# Mutations in a nanobody designed against a Desulfosarcina HEPN domain-containing protein

Target, a HEPN domain-containing protein from Desulfosarcina: MQYCPTCKALLKGNRICKRCRTDVSKALEAAEQAQAHLKLAAEAYTDNRFETMLHHARRAFSLHRTRSSRRLLACAALLQENFELALLTWKASMTVLKEK

Starting nanobody, numbered sequentially along the chain: EVQLVESGGGLVQPGGSLRLSCAASGRDFSDYSMGWFRQAPGKGRELVASIKSSGRKTYYPDSVEGRFTISRDNAKRMVYLQMNSLRAEDTAVYYCAAAKPEGLLGLHFYWGQGTQVTVSS

Computed backbone of the complex, before any changes:
């Protein structure tokens, strides 16, 4: 996480934003937890454990909404034959062309 | 690549019926899950029916359950939506959609051009 989620100022590794004084420690922890879930989802995918994959994809997305967590959730949903969740989530990822 | 062409839309009175058809072209039609979505003016697209590639599992939201029936014919590469007991709130453009997974972060995903359904007295 390079930018304050509240005011968008550059954090430069600080846990407290110098511009708005927001403590971003919880946001940093959530992003780290989301990354761990992305890794677990990828491992489940290679093992064809798609229910487990979907669980971790949901956790990653709830913790940190990124293009990657959104796309992973859509793919996991389709592999679990949840067509509605897959397409709604995938459609949303196509409106976000780049992560910043 | 899959191309989808919808047909069967039109004007119908409340309580009436319509059958929408979706003709698919391209390879591997039987691998795709298929769905029908609708979009009323000023609203987002919403799912009204889906059917998985095997043709054995279907889904309907409460708003259309018991009135709409999705089916597929993999030999003819066709998907159908039978719409009965139509209401004014069913007025929308109806889109056929197809999807299958491509790896960890990818989907093959296609829409048709849509067909208009208008329910008016």
């Amino acid at each position: 996480m390079q930018y304050c989620p509240t005011c968008k100022a550059l954090l430069k590794g600080n846990r407290i934003c110098k511009r708005c004084r927001t403590d971003v420690s919880k946001a940093l922890e959530a992003a780290e937890q989301a990354q761990a879930h992305l890794k677990l989802a990828a491992e489940a995918y290679t093992d064809n454990r798609f229910e487990t994959m979907l669980h971790h994809a949901r956790r990653a997305f709830s913790l940190h909404r990124t293009r990657s967590s959104r796309r992973l959730l859509a793919c996991a949903a389709l592999l679990q034959e949840n067509f509605e969740l897959a397409l709604l989530t995938w459609k949303a990822s196509m409106t976000v062309l780049k992560e910043k | 690549e899959v191309q989808l062409v919808e047909s069967g839309g039109g004007l119908v009175q409340p309580g009436g019926s319509l059958r929408l058809s979706c003709a698919a072209s391209g390879r591997d039609f039987s691998d795709y899950s298929m769905g029908w979505f609708r979009q009323a003016p000023g609203k987002g697209r919403e799912l009204v029916a889906s059917i998985k590639s095997s043709g054995r599992k279907t889904y309907y939201p409460d708003s259309v359950e018991g009135r709409f029936t999705i089916s597929r014919d993999n030999a003819k590469r066709m998907v159908y939506l039978q719409m009965n007991s139509l209401r004014a709130e069913d007025t929308a453009v109806y889109y056929c959609a197809a999807a299958k997974p491509e790896g960890l972060l990818g989907l093959h995903f296609y829409w048709g051009q849509g067909t208009q359904v208008t329910v008016s007295s």

All structures and outcomes described here are computational predictions, and none was measured experimentally.

1. The first round introduces R56G in CDR2, and the calculation is indifferent to it. Neither arginine nor glycine at this position holds a steady contact with the target, so the long side chain appears to contribute little. Nearby, binder Lys52 gains a hydrogen bond to the backbone of target Glu81, without net benefit. The starting design remains the parent sequence.

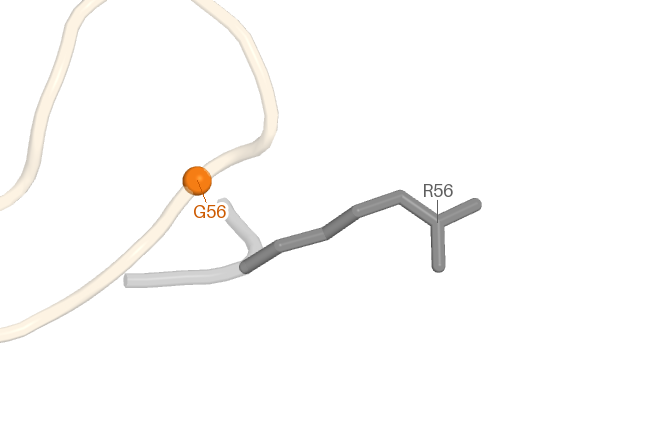
R56G, with no target residue near enough to draw; close-ups show old side chains in gray, new ones in orange and target residues in blue. These views use one predicted model apiece and draw its polar contacts as dashes; only those that persist from model to model count as bonds in the text.

2. S50T in CDR2 and P101L in CDR3 together give a poorer predicted binder. In the parent, Ser50 lies against target Phe83, and Pro101 against target Leu78 and Leu79. The variant cannot be placed reliably on the target. Added bulk at either site may be responsible, and neither mutation is kept.

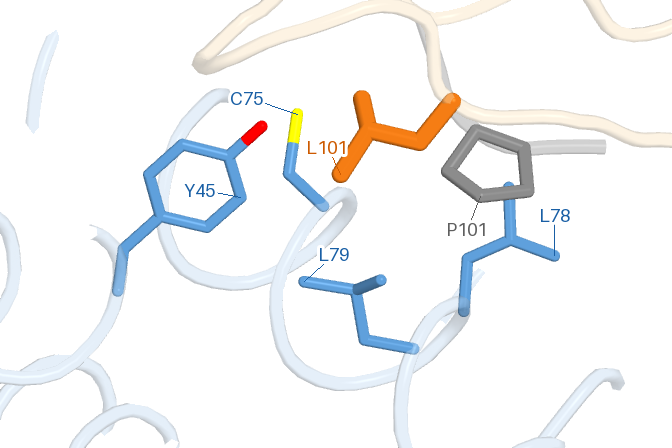
P101L with target Tyr45, Cys75, Leu78 and Leu79.

3. The combination of S33R (CDR1), S50N (CDR2), G103S and L107N (both CDR3) is strongly disfavored by the calculation. Both parent serines contact target Phe83, Gly103 grazes target Tyr45 and Cys75, and Leu107 rests on target Ala74, Cys75, Leu78 and Trp90. No dependable binding mode emerges. Charged or amide side chains plausibly suit these nonpolar surfaces poorly, and the set is discarded.

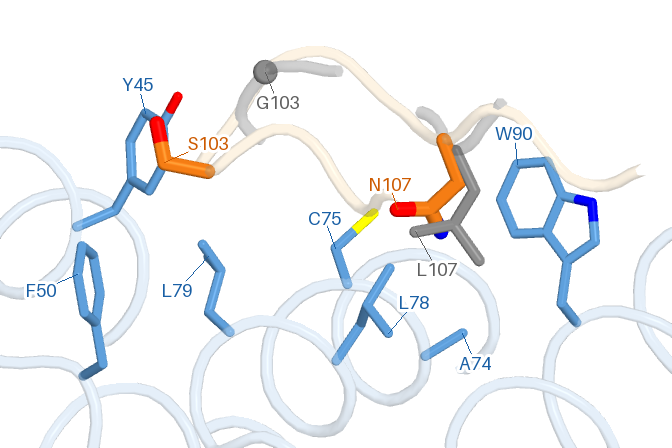
L107N and G103S, overlaid on the parent pose, with target Tyr45, Ala74, Cys75, Leu78 and Trp90.

4. Four CDR3 mutations, G103V, G106N, L107M and F109I, yield a poorer predicted binder and are dropped. They add side chains to two glycines at the edge of the interface, alter Leu107, and remove the Phe109 ring from target Leu87 and Trp90. The variant's position is uncertain, so lost loop flexibility and lost aromatic packing are only possible causes.

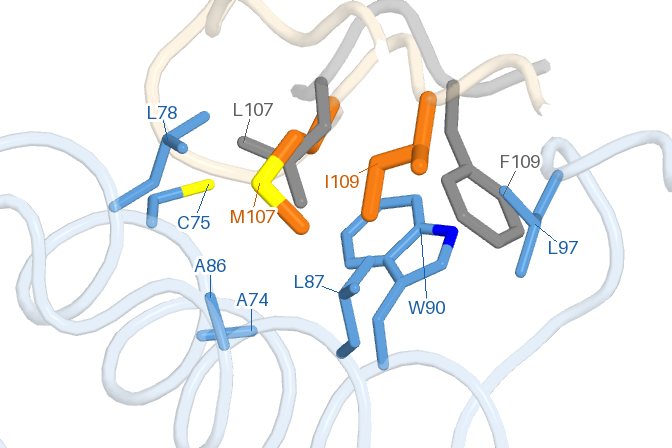
L107M and F109I with target Cys75, Leu78, Leu87 and Trp90.

5. L107V in CDR3 leaves predicted binding about the same. Valine reaches the same target residues as leucine (Ala74, Cys75, Leu78 and Trp90), suggesting that this patch accepts a smaller hydrophobic group. The nanobody shifts, however: its Ser33 loses target Phe83, and its Leu105 no longer rests against target Arg71 and Leu72. The parent keeps leucine.

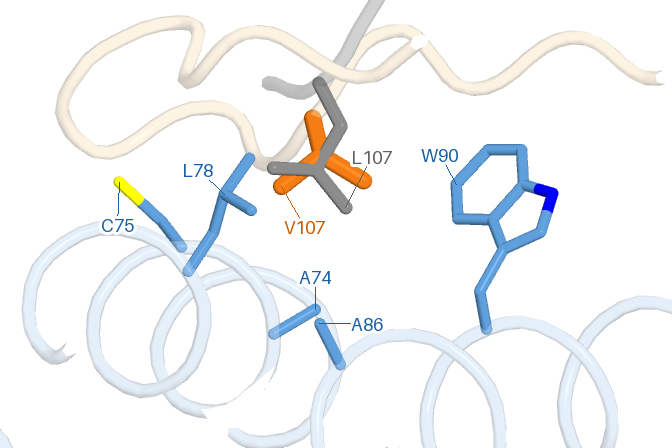
L107V with target Ala74, Cys75, Leu78, Ala86 and Trp90.

6. With G106P and F109L in CDR3, the variant is a much poorer predicted binder. Parent Gly106 just brushes target Cys75 and Trp90, while Phe109 covers target Leu87 and Trp90. The calculation finds no convincing placement for the variant. Proline may force an unsuitable turn, or leucine may cover less than the ring did; neither is retained.

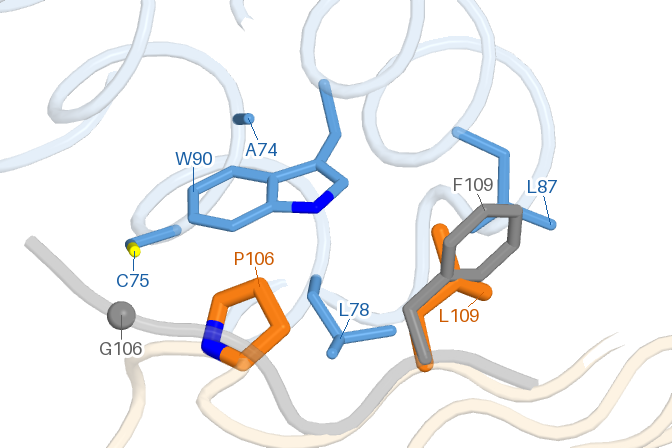
F109L and G106P, overlaid on the parent pose, with target Cys75, Leu87 and Trp90.

7. K52R in CDR2, with K100R, P101V and L104P in CDR3, is favored by the calculation. Arg52 preserves the salt bridge to target Glu81, and Arg100, like the lysine, only skims target Leu78. Val101 keeps the proline's contacts with target Leu78 and Leu79 and adds Tyr45 and Cys75. Pro104 stays on target Ala42 and Tyr45 but gives up Leu72. Elsewhere, binder Gly103 gains a backbone hydrogen bond to target Tyr45, Leu105 reaches target Ser68, and Phe109 loses target Trp90. A closer fit of the loop around Tyr45 may underlie the gain, though no single mutation can be credited. All four enter the parent sequence.

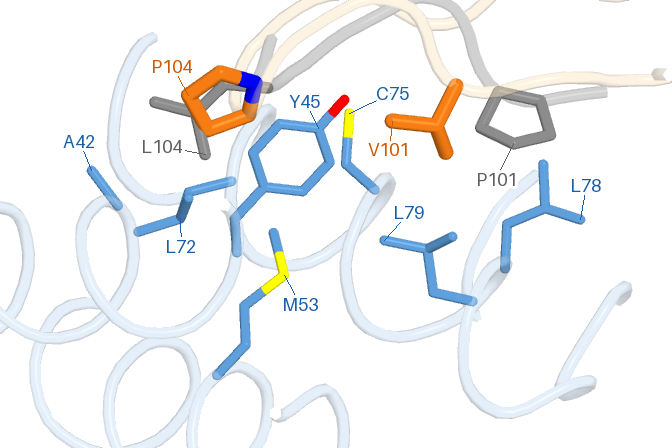
L104P and P101V with target Ala42, Tyr45, Leu72, Cys75, Leu78 and Leu79.

8. The calculation strongly disfavors the CDR3 pair V101I and G103D, which is not adopted. Parent Val101 sits among target Tyr45, Cys75, Leu78 and Leu79, and the Gly103 backbone bonds to Tyr45. With no reliable model of the new complex, crowding by isoleucine cannot be separated from the cost of a charge beside the target's aromatic ring.

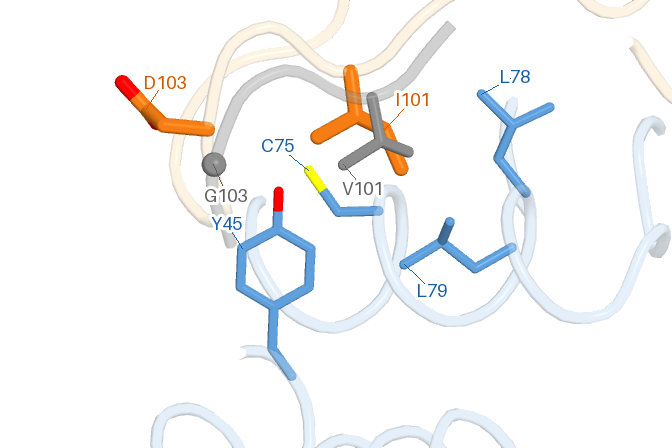
V101I and G103D with target Tyr45, Cys75, Leu78 and Leu79.

9. R100P alone, in CDR3, produces a much poorer predicted binder with no well-defined position on the target. Arg100 has only a marginal contact with target Leu78, so lost packing is an unlikely explanation. More plausibly, proline restricts the backbone and misdirects the loop that follows. Arginine stays.

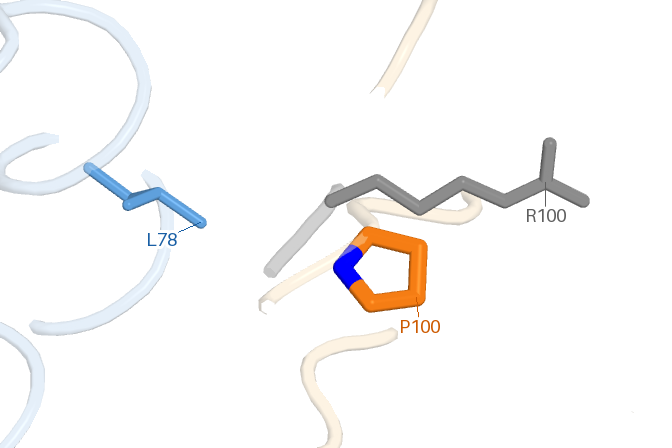
R100P with target Leu78.

10. L105F in CDR3 gives a better predicted binder. Leucine contacts target Ser68, Arg71 and Leu72, whereas phenylalanine contacts only Ser68 and Leu72. The contacts alone therefore do not explain the gain, although the broad ring may cover this helical surface more fully. Phe105 is carried into the parent sequence.

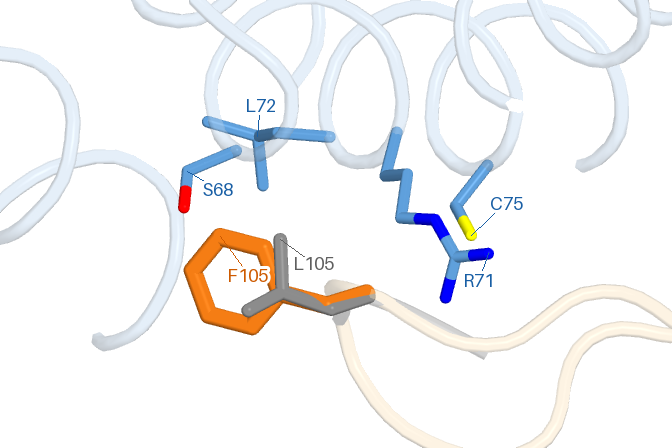
L105F with target Ser68, Arg71, Leu72 and Cys75.

11. G35Y (CDR1), S50Y (CDR2), P104Y and L107I (both CDR3) are together heavily disfavored by the calculation. In the parent, small Gly35 and Ser50 border target Phe83, Pro104 meets target Ala42 and Tyr45, and Leu107 occupies the patch beside target Trp90. The variant has no trustworthy pose and is set aside. Two tyrosines could plausibly fill the space that Phe83 needs.

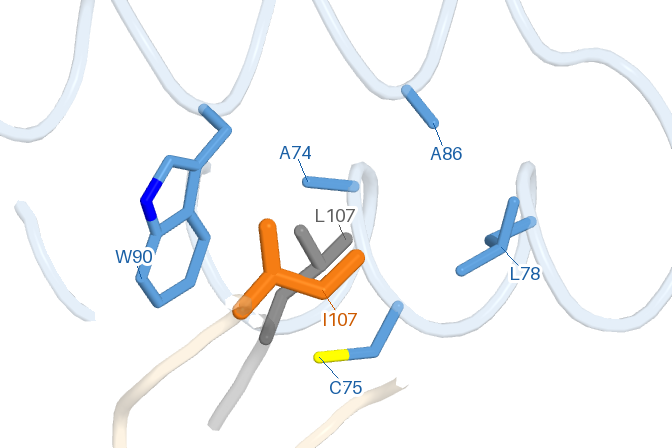
L107I, overlaid on the parent pose, with target Ala74, Cys75, Leu78, Ala86 and Trp90.

12. K57H in CDR2, with G103Y, G106Y and L107M in CDR3, makes little difference to predicted binding. His57 contacts target Glu81 as lysine did. Tyr103 trades the backbone hydrogen bond to target Tyr45 for packing, Tyr106 lies against target Arg71 and Trp90, and Met107 keeps target Leu78 and Trp90 while exchanging Ala74 and Cys75 for Ala86. Binder Pro104 loses target Ala42 and Tyr45, and Phe105 moves from Ser68 onto those two residues and Met53. Gains and losses appear to cancel, and the parent stands.

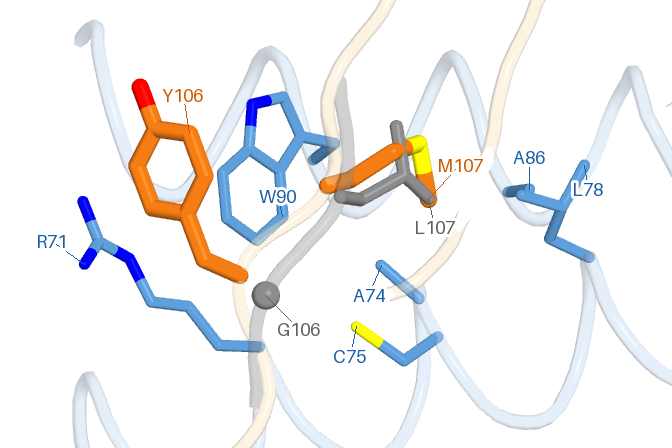
L107M and G106Y with target Arg71, Leu78, Ala86 and Trp90.

13. The single CDR3 mutation G103L results in a much poorer predicted binder and is rejected. Leucine rests on target Tyr45 in place of the glycine's backbone hydrogen bond. Binder Pro104 loses target Ala42 and Tyr45 and Phe105 loses Ser68, although Phe105 gains a backbone hydrogen bond to target Arg71 and Leu107 reaches target Ala86. The side chain may displace the loop tip. Tyrosine was tolerated here in round 12, perhaps because Phe105 then took over the vacated surface.

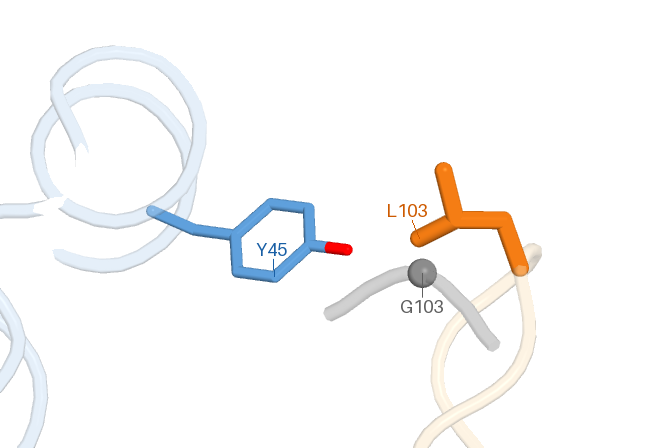
G103L with target Tyr45.

14. R100H, V101L, L107F and F109L, all in CDR3, are sharply disfavored by the calculation. His100 loses the faint contact with target Leu78, Leu101 still meets target Cys75, Leu78 and Leu79, and Phe107 adds target Ala86 to the leucine's partners. Leu109 only grazes target Leu87 and Trp90, where phenylalanine sat against Phe83 and Leu87, and binder Pro104 loses target Ala42. Looser packing at these two sites may outweigh the added contact. The parent is unchanged.

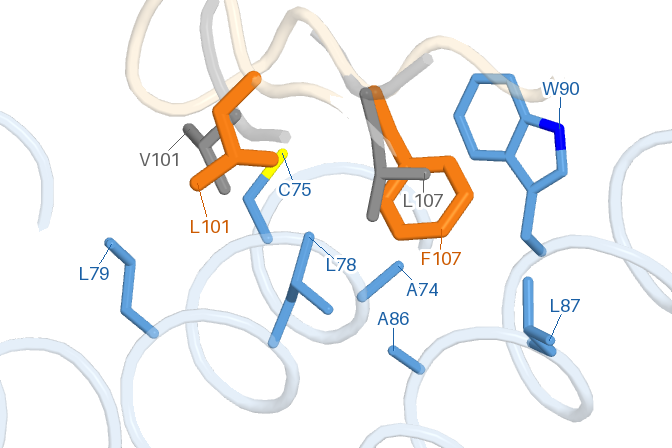
L107F and V101L with target Cys75, Leu78, Leu79, Ala86 and Trp90.

15. For M34F (CDR1), R52P and Y59L (both CDR2) and F105Q (CDR3), the calculation shows no clear preference. Position 34 remains marginal to target Phe83. Pro52 still contacts target Glu81 but cannot form the salt bridge; binder Ser54 gains a hydrogen bond to that glutamate, and Leu59 now brushes it. Gln105 keeps the ring's contacts, adds target Arg71 and hydrogen-bonds to target Ser68. The new polar bonds may offset the lost charge pair. None of the four is carried forward.

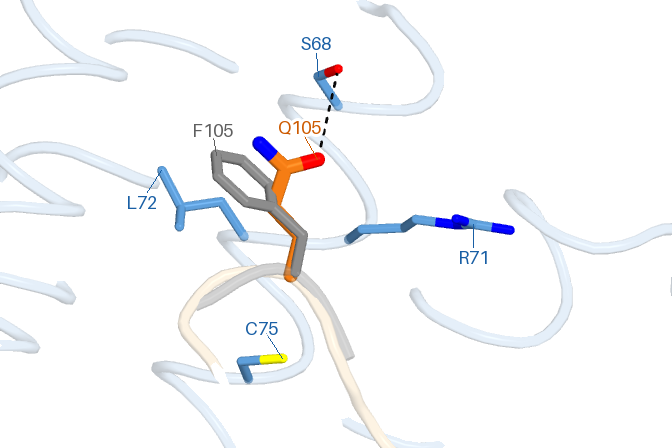
F105Q with target Ser68, Arg71, Leu72 and Cys75.

16. E102L and G106D in CDR3 make a better predicted binder. Position 102 touches target Tyr45 only lightly before and after, as position 106 does target Cys75 and Trp90. Binder Gly103 loses its hydrogen bond to Tyr45, and Phe109 loses target Phe83. These contacts do not account for the improvement, which may reflect loop shape or the relocated negative charge. Both mutations join the parent sequence.

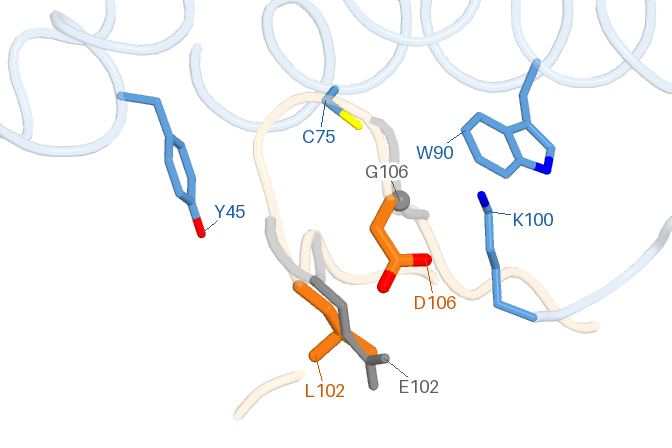
G106D and E102L with target Tyr45, Cys75, Trp90 and Lys100.

17. R52S in CDR2, combined with F105Y, L107D and F109I in CDR3, is a far poorer predicted binder and is not kept. The mutations remove the arginine that pairs with target Glu81, add a hydroxyl to the ring on target Ser68 and Leu72, and shrink the side chain on target Leu87. They also replace the leucine beside target Leu78 and Trp90 with a carboxylate, which would probably be costly to bury. No credible pose is available to test this.

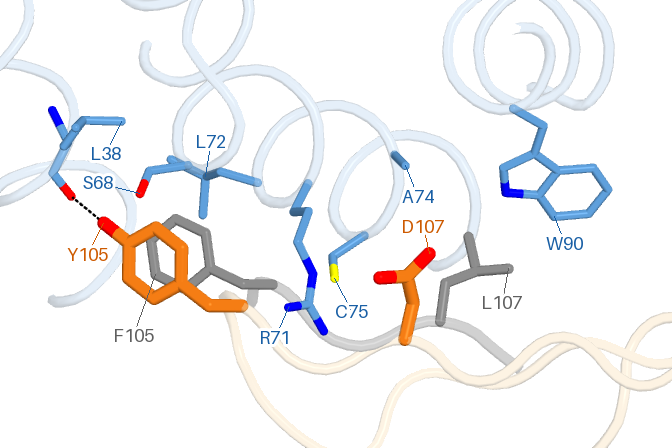
F105Y and L107D, with target Ser68, Leu72, Ala74, Cys75 and Trp90.

18. G35P (CDR1), S50V (CDR2), P104H and Y110F (both CDR3) are strongly disfavored by the calculation. Val50 still contacts target Phe83, but Pro35 loses the glycine's slight contact with it. His104 leaves target Ala42 and Tyr45, and position 110 makes no steady contact in either form. The nanobody shifts: Phe105 gains target Ala42, Tyr45 and Met53, while Phe37 loses target Phe83 and Lys57 loses its salt bridge to target Glu81. Disruption around Phe83 and Glu81 may explain the decline, and the parent is retained.

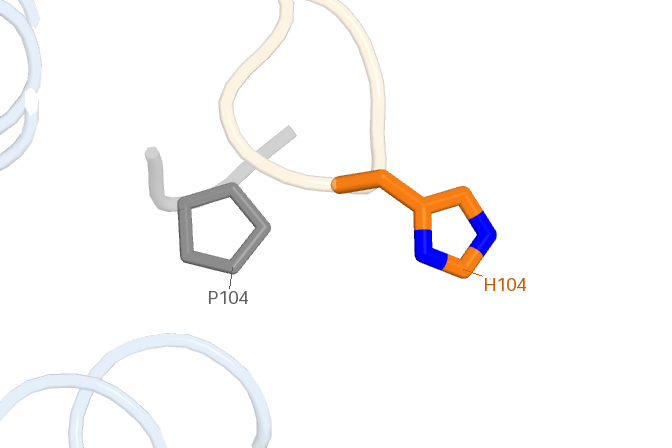
P104H, with the parent overlaid on the new pose and no target residue near enough to draw.

The best design overall comes from round 16 and carries K52R, K100R, P101V, E102L, L104P, L105F and G106D. It is a far better predicted binder than the starting nanobody, although its modelled interface is only moderately confident.

Final sequence: EVQLVESGGGLVQPGGSLRLSCAASGRDFSDYSMGWFRQAPGKGRELVASIRSSGRKTYYPDSVEGRFTISRDNAKRMVYLQMNSLRAEDTAVYYCAAARVLGPFDLHFYWGQGTQVTVSS

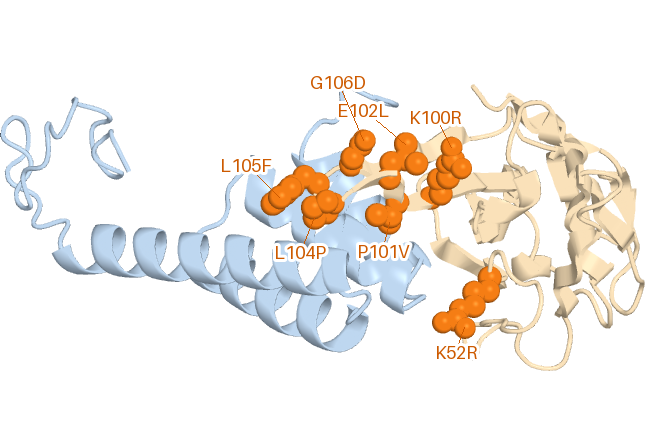
The final complex, with the target in pale blue, the nanobody in pale orange and side chains that differ from the start as orange spheres.

For this target, the predictions favor a largely hydrophobic interface with a charged edge. Target Phe83 is surrounded by the binder's small Ser33, Ser50, Ala97 and Ala99 and by framework Phe37 and Leu47, whose backbone also bonds to target Glu84. Target Leu87 is covered by binder Phe37, Phe109 and Trp111. Binder Arg52 and Lys57 pair with target Glu81, although one variant without Arg52 holds level.

Along CDR3, the predictions favor compact Val101 against target Tyr45, Cys75, Leu78 and Leu79, Pro104 on target Ala42 and Tyr45, and aromatic Phe105 on target Ser68 and Leu72. Position 107 suits an aliphatic side chain against target Leu78 and Trp90, with valine about equal to leucine. The clearest mutations to avoid, each tested alone, are proline at binder position 100 and leucine at 103. Larger residues at 35 or 50, polar residues at 107 and loss of the ring at 109 also appear unfavorable, but that evidence comes only from combined mutations.